# An antibody Fv against a bacterial iron-sulfur cluster carrier protein

The starting design is an antibody Fv that sits on a bacterial iron-sulfur cluster carrier protein, using loops from both VH and VL. Residues are numbered sequentially along each chain, not by an antibody numbering scheme.

Target: MNSEQDKPIVEQSQPASQNTQSEVDPLELQQRIIRVLRSIFDPEIPVNIYDLGLIYKLEVQPTGEVYIRMTLTSPMCPSAATLPYEVEQKVRQVPGVKEVKLELVWDPPYHPSMMSDAARIQLGFFD

Starting design: VH: QVQLQQSGAELVRPGTSVKMSCKAAGYTFTDAWMGWIKQRPGHGLEWIGDIYPGDGLINYNEKFKVKATLTADTSSVTAYMQLSSLTSEDSAIYYCTRLDSKEGYYWGQGTLVTVSA VL: DIVMTQSPSSLAMSVGQKVTLSCKSSQSLYLSLFQRNYLAWYQQKPGQSPKMLVYFASNRASGVPDRFIGSGSGTDFTLTISSVQAEDLADYFCQQTRFFPLTFGAGTKLELK

Predicted starting complex, target first:
């Protein structure tokens, strides 16, 4: 299951330092971003996109610059127009994020083996 | 043998909180989802949410997201559910459940909660 | 929320008769990527916890007698009891697990004549 359902971690008030132009701890920012990604669900599958394995790369800089490489479960997926936009918008709203570059890729193609153990168990893939 | 042992019945007053437990045995606690189901006469079965103790993932039914808090303690092999701000609508039997797709769900015996002024 | 509609609401049967219970979902429960219908059937005998009979629409859970047969796909599902036994007196529920929140049907009560 996803971390968005953990009570109010991502939505808590930001530290006072976020009103400055200072750099952020990239590991802490990465964890905040992962929690947001775990709150975003595939419209066809009852699993968040992070545990589903749709995020191929997440790079976070101390400057608050974020790069995301992601895919969808199929090139013909009806969410192709909306899900990447939702990801970009929600990650951009994370305190400490300055800029987001999102790249939608189709190679390698998504495969169910990319799911986390939690997702595989939830969906009945026990090997 | 998978076993889910739930805590005993609770008689509580409106406005208070209750925390119930579900102690697991017979499987690797961190390798399965633990779900929680509400059953009230005339209202059928309602899914509250589930937790994956291995990495702390939780799914909530939005209807229960404020009412219920799911936690798990891997050291005591126990899942917990806390219900807050109790009303008469919260009087029900609450089950914990564990999924094993080869054997289906295993269900605890249920915890009866009665909210009475 | 996905609505699960069960029919009939109650049914009285004699031992040995064939019973067919219906469960309809307001949206398809079939996931083509995984080739599965995310639908389960439960039995609840008086005074007991529910027990899963069938998962993924047609897979019988361990220890469940062969007389319990789940079938269907998409939006329409059935649970068939090929020859009802006295111990089958219970409420029967379907549950969908494709969409959050997970939802149950209102149930079918099976009684003996």

On the VH side, W33 and Y52 lie against the target helix carrying A118 and I121, while D55 forms a salt bridge with target R38 and sits close to the like-charged target D51. VL R36 and Y38 hydrogen-bond to the target backbone where that helix ends, and VL F56 rests on target G124. VL L31, L33 and F34 cover a largely nonpolar surface that includes target I45, Y110, P112 and M115. In CDR-L3, VL R98 pairs with target E44, and VL F100 lies against target F41 and P46.

All structures and outcomes here are computed, with each effect judged at a predicted interface and none measured. Each candidate is compared with the reference, the best design so far, which at first is the starting design.

## CDR-H2 and the VL contacts with the target loops

VH L57→T is predicted to destabilize the complex strongly. In the reference, this CDR-H2 leucine only grazes target R38, D51 and A118. Threonine is shorter, more polar and branched next to the backbone, so it may alter the local fit or the shape of the loop. The candidate cannot be placed reliably on the target, which leaves the cause open.

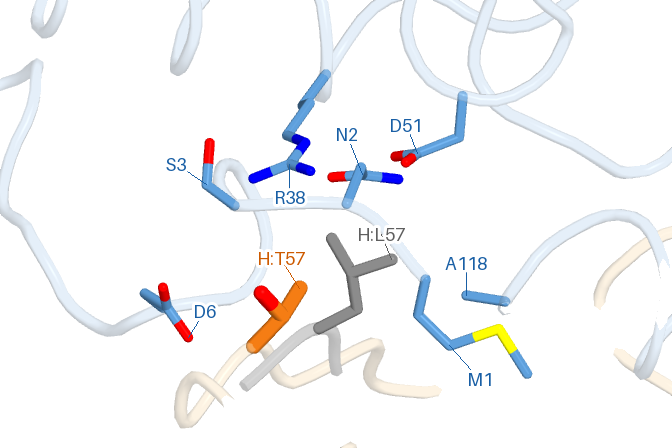
VH L57→T laid onto the reference pose, with the old side chain in gray, the new one in orange and target residues, including R38, D51 and A118, in blue. Dashes in these pictures mark polar contacts in a single prediction; the text follows the consensus of the predictions, so the two can differ.

For VL L33→A, the computed effect is highly unfavorable. The CDR-L1 leucine nestles against target T73 and Y110, and with alanine no dependable binding arrangement emerges. A methyl group probably falls short of the surface that leucine covers, giving up nonpolar contact with the tyrosine.

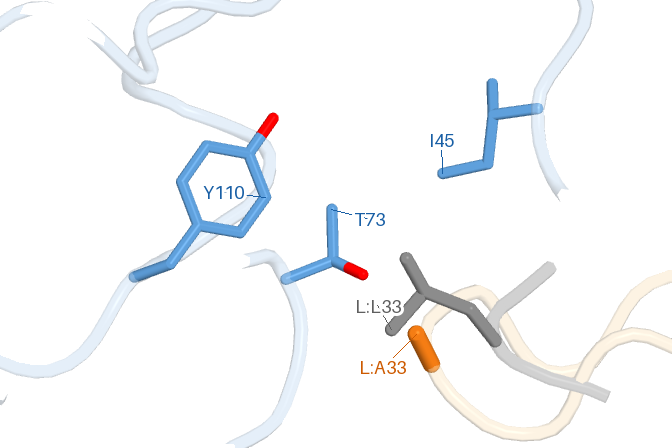
VL L33→A, shown with target I45, T73 and Y110.

A large predicted destabilization follows from VL R98→A. This CDR-L3 arginine holds target E44 through both a salt bridge to its side chain and a hydrogen bond to its backbone. Alanine has neither the charge nor the reach to do this, a likely reason why the candidate's position on the target becomes uncertain.

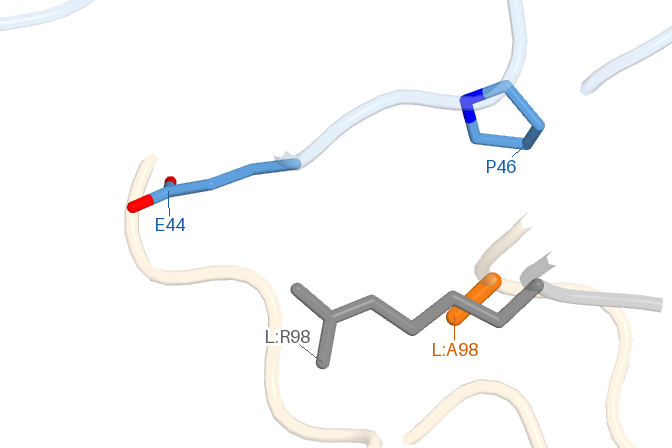
VL R98→A, shown with target E44 and P46.

Back in CDR-H2, VH L57→Y is computed to be very unfavorable. It replaces leucine's light contact near target R38, D51 and A118 with a large ring and a hydroxyl. These could in principle meet the charged side chains, but the prediction offers no trustworthy pose to show it.

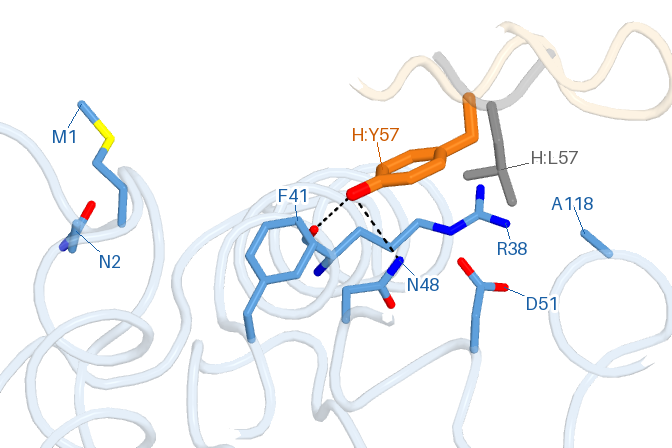
VH L57→Y among target residues including R38, F41, N48, D51 and A118.

VH L57→F is predicted to destabilize the complex sharply, again leaving the pose unresolved. Phenylalanine lacks the hydroxyl, so that group alone cannot account for the tyrosine result. With a smaller polar residue and both aromatic ones faring badly, leucine's particular size and shape may matter here, although its sparse contacts do not reveal why.

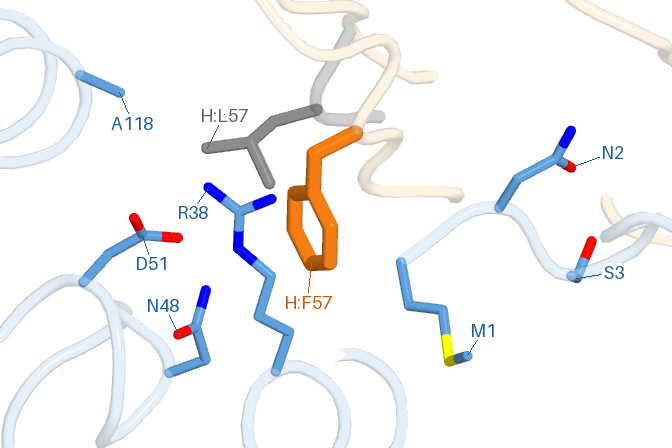
VH L57→F among target residues including R38, N48, D51 and A118.

## VH against the target helix

The edit VH L99→P is computed to be strongly unfavorable. The leucine, in CDR-H3, only brushes target I121 and Q122, and the proline candidate has no well-defined placement. Proline restricts the backbone and removes its amide hydrogen, so a distorted loop is a plausible explanation, beyond the small amount of contact at stake.

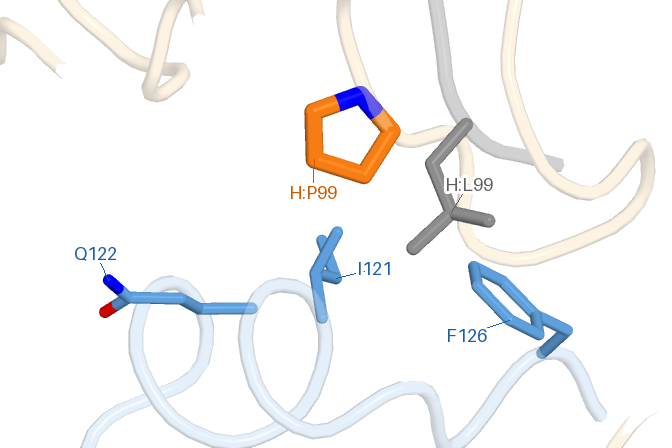
VH L99→P, shown with target I121, Q122 and F126.

With VH W33→Y, the complex is predicted to be far less stable. The CDR-H1 tryptophan lies across target A118, I121 and Q122 and hydrogen-bonds to the A118 backbone. Tyrosine is also aromatic and can donate a hydrogen bond, but its ring is smaller and its donor sits elsewhere. No reliable pose results, suggesting that this helix face suits the specific geometry of the indole.

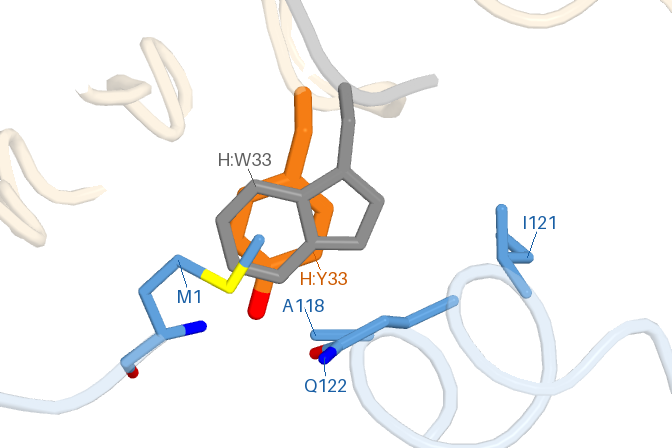
VH W33→Y laid onto the reference pose, with target residues including A118, I121 and Q122.

## CDR-L1 at the helix end and the nonpolar patch

VL R36→G comes out as highly unfavorable in the computation. The arginine hydrogen-bonds to the backbone of target L123 and G124 and rests against F125. Carbonyls near a helix end often lack partners within their own chain, and arginine is well suited to supply them. Glycine removes the side chain and loosens the loop, and either change could explain why no convincing pose is found.

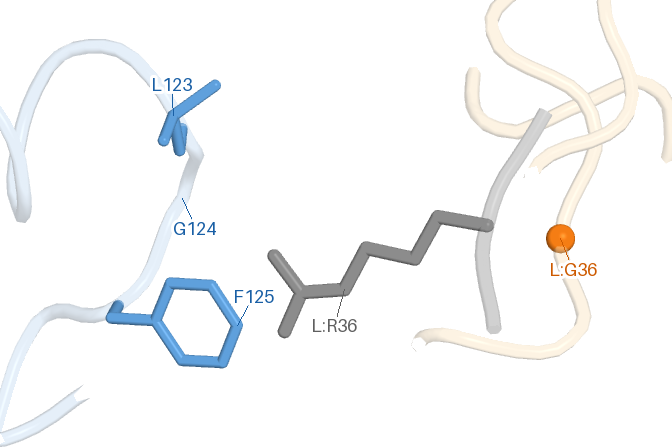
VL R36→G laid onto the reference pose, with target L123, G124 and F125.

VL Y38→V is predicted to destabilize the complex severely. The tyrosine both presses against target L123 and hydrogen-bonds to its backbone. Valine has no hydroxyl and is probably too short to keep the packing. The candidate's placement is uncertain, and this edit cannot separate the two roles.

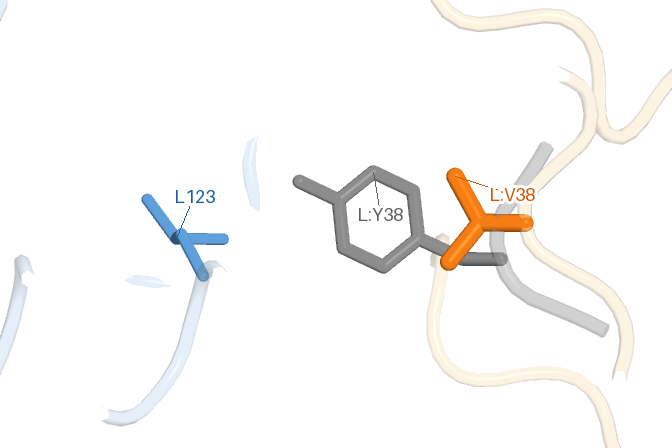
VL Y38→V laid onto the reference pose, with target L123.

The computed effect of VL R36→W is also very unfavorable, with no dependable pose. Tryptophan offers ample surface for target F125, but its rigid ring is unlikely to reproduce arginine's hydrogen bonds to the L123 and G124 backbone. Taken with the glycine result, this suggests that the position needs a long, flexible donor and that bulk is no substitute.

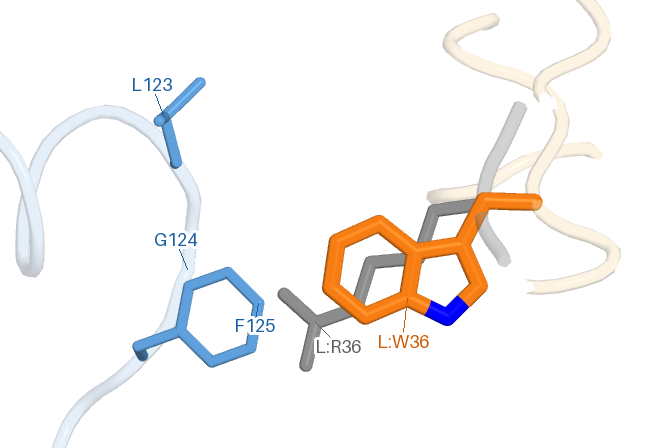
VL R36→W laid onto the reference pose, with target L123, G124 and F125.

For VL L33→P, the prediction is a large loss of stability. Proline is nonpolar, but its ring folds back onto the backbone instead of extending toward target T73 and Y110 as leucine does. The binding arrangement is left in doubt. Lost reach would explain both this and the alanine result, and proline may strain CDR-L1 as well.

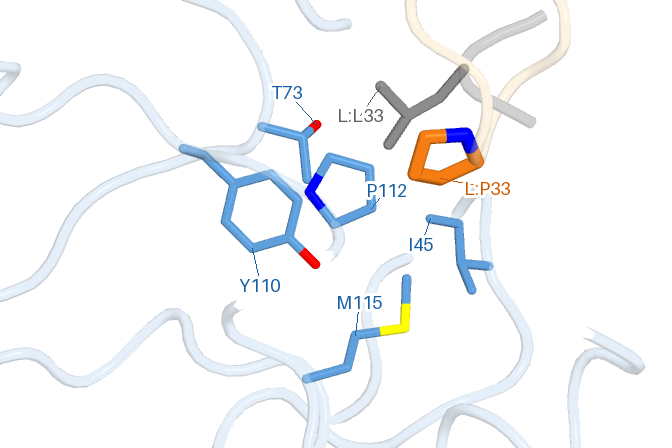
VL L33→P, shown with target I45, T73, Y110, P112 and M115.

VL Y38→F is computed to be unfavorable, though less so than valine. The ring still lies against target L123, but the backbone hydrogen bond goes with the hydroxyl, and the Fv shifts. New packing appears between VH N59 and target F41, VH S101 and target I121, and VL L33 and target P112. Meanwhile, VH W33 loses its packing on target A118, VH Y52 leaves target I121, and VH D55 moves away from the like-charged target D51.

The gains evidently do not offset the losses. The two edits at VL Y38 suggest that the ring provides support while the hydroxyl helps fix how the whole Fv sits.

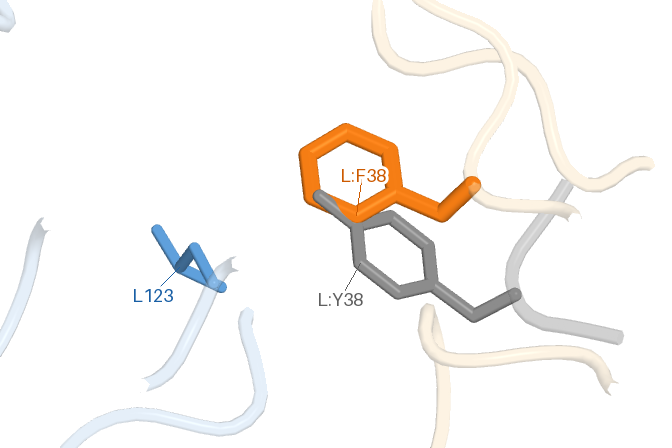
VL Y38→F, shown with target L123.

## The rim of the interface

VH D31→L is predicted to destabilize the complex greatly. The CDR-H1 aspartate makes only glancing contact with target I121. Leucine might seem a natural partner for an isoleucine, yet the candidate yields no credible pose. The contacts do not explain so large an effect.

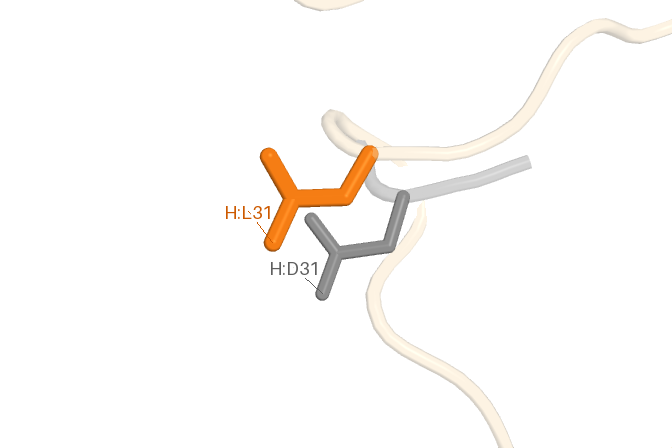
VH D31→L laid onto the reference pose, with no target residue close enough to be drawn.

VH S101→Y is predicted to stabilize the complex. The CDR-H3 serine scarcely reaches target F126, whereas the tyrosine packs against both G124 and F126. Glycine leaves its backbone open to a flat ring and phenylalanine offers an aromatic partner, so the gain probably comes from covering surface that serine leaves unused. This candidate becomes the reference.

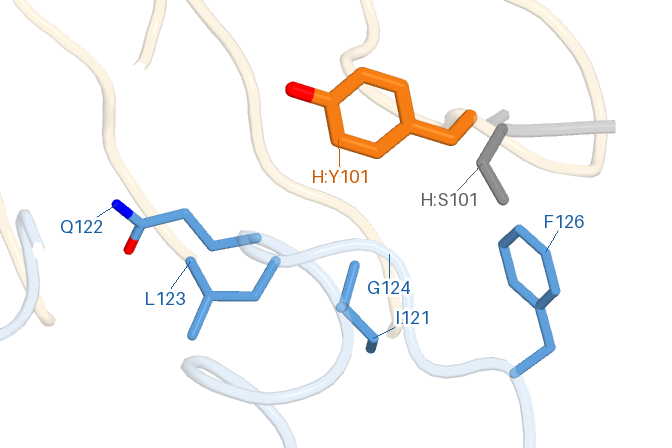
VH S101→Y, shown with target I121, Q122, L123, G124 and F126.

Added to that reference, VL T97→R is computed to be favorable. In CDR-L3, the threonine and the arginine alike only skim target P46, and the new side chain shows no salt bridge or hydrogen bond to the target. The contacts therefore do not account for the gain, which might arise from loop shape or longer-range electrostatics. The edit is carried forward.

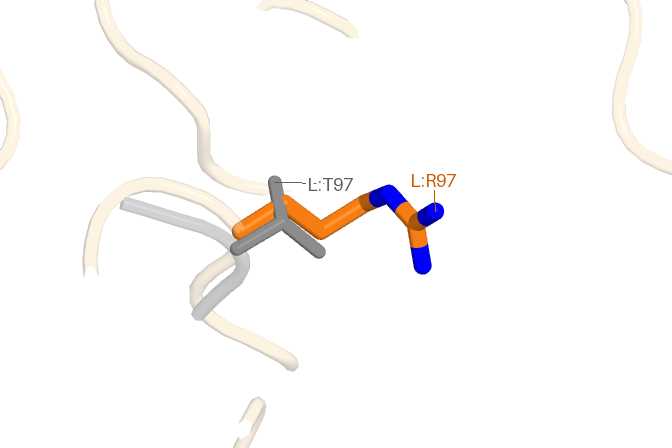
VL T97→R, with no target residue close enough to be drawn.

## The resulting interface

The best design overall carries VH S101→Y + VL T97→R. It is computed to be much more favorable than the starting design, and its interface is predicted with confidence.

Final design: VH: QVQLQQSGAELVRPGTSVKMSCKAAGYTFTDAWMGWIKQRPGHGLEWIGDIYPGDGLINYNEKFKVKATLTADTSSVTAYMQLSSLTSEDSAIYYCTRLDYKEGYYWGQGTLVTVSA VL: DIVMTQSPSSLAMSVGQKVTLSCKSSQSLYLSLFQRNYLAWYQQKPGQSPKMLVYFASNRASGVPDRFIGSGSGTDFTLTISSVQAEDLADYFCQQRRFFPLTFGAGTKLELK

The original hydrogen bonds and salt bridges persist, with some rearranged packing. VH Y101 now lies against target L123 and G124, while VH K102 meets target F126, and VL L33 extends to target P112. VL R36 no longer packs against target F125, nor VL F56 against target G124.

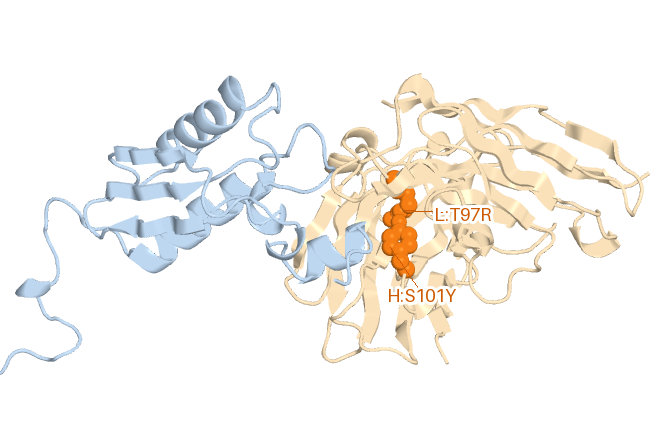
The whole final complex, with the target in pale blue, the binder in pale orange and the side chains that differ from the start as orange spheres.

## What this target wants from a binder

The predictions favor well-placed hydrogen-bond donors facing the target's backbone: tryptophan at VH 33 for target A118, arginine at VL 36 for target L123 and G124, and tyrosine, hydroxyl included, at VL 38 for target L123. Target E44 favors the long, positive arginine at VL 98, and target T73 and Y110 favor a nonpolar side chain with leucine's reach at VL 33. VH Y52 and D55 and VL L31, F34 and F100 also carry the modelled interface, but no edit tests them.

The predicted gains lie at lightly engaged positions: tyrosine at VH 101, covering the target surface around G124, and arginine at VL 97, for reasons that remain unclear. Light contact does not make a position free to change, however, since the predictions favor keeping VH D31, L57 and L99 over every replacement tried. They also argue against shortening the side chains that grip the target, putting proline at VH 99 or VL 33, and swapping in an aromatic ring that loses or displaces a hydrogen bond to the target's backbone.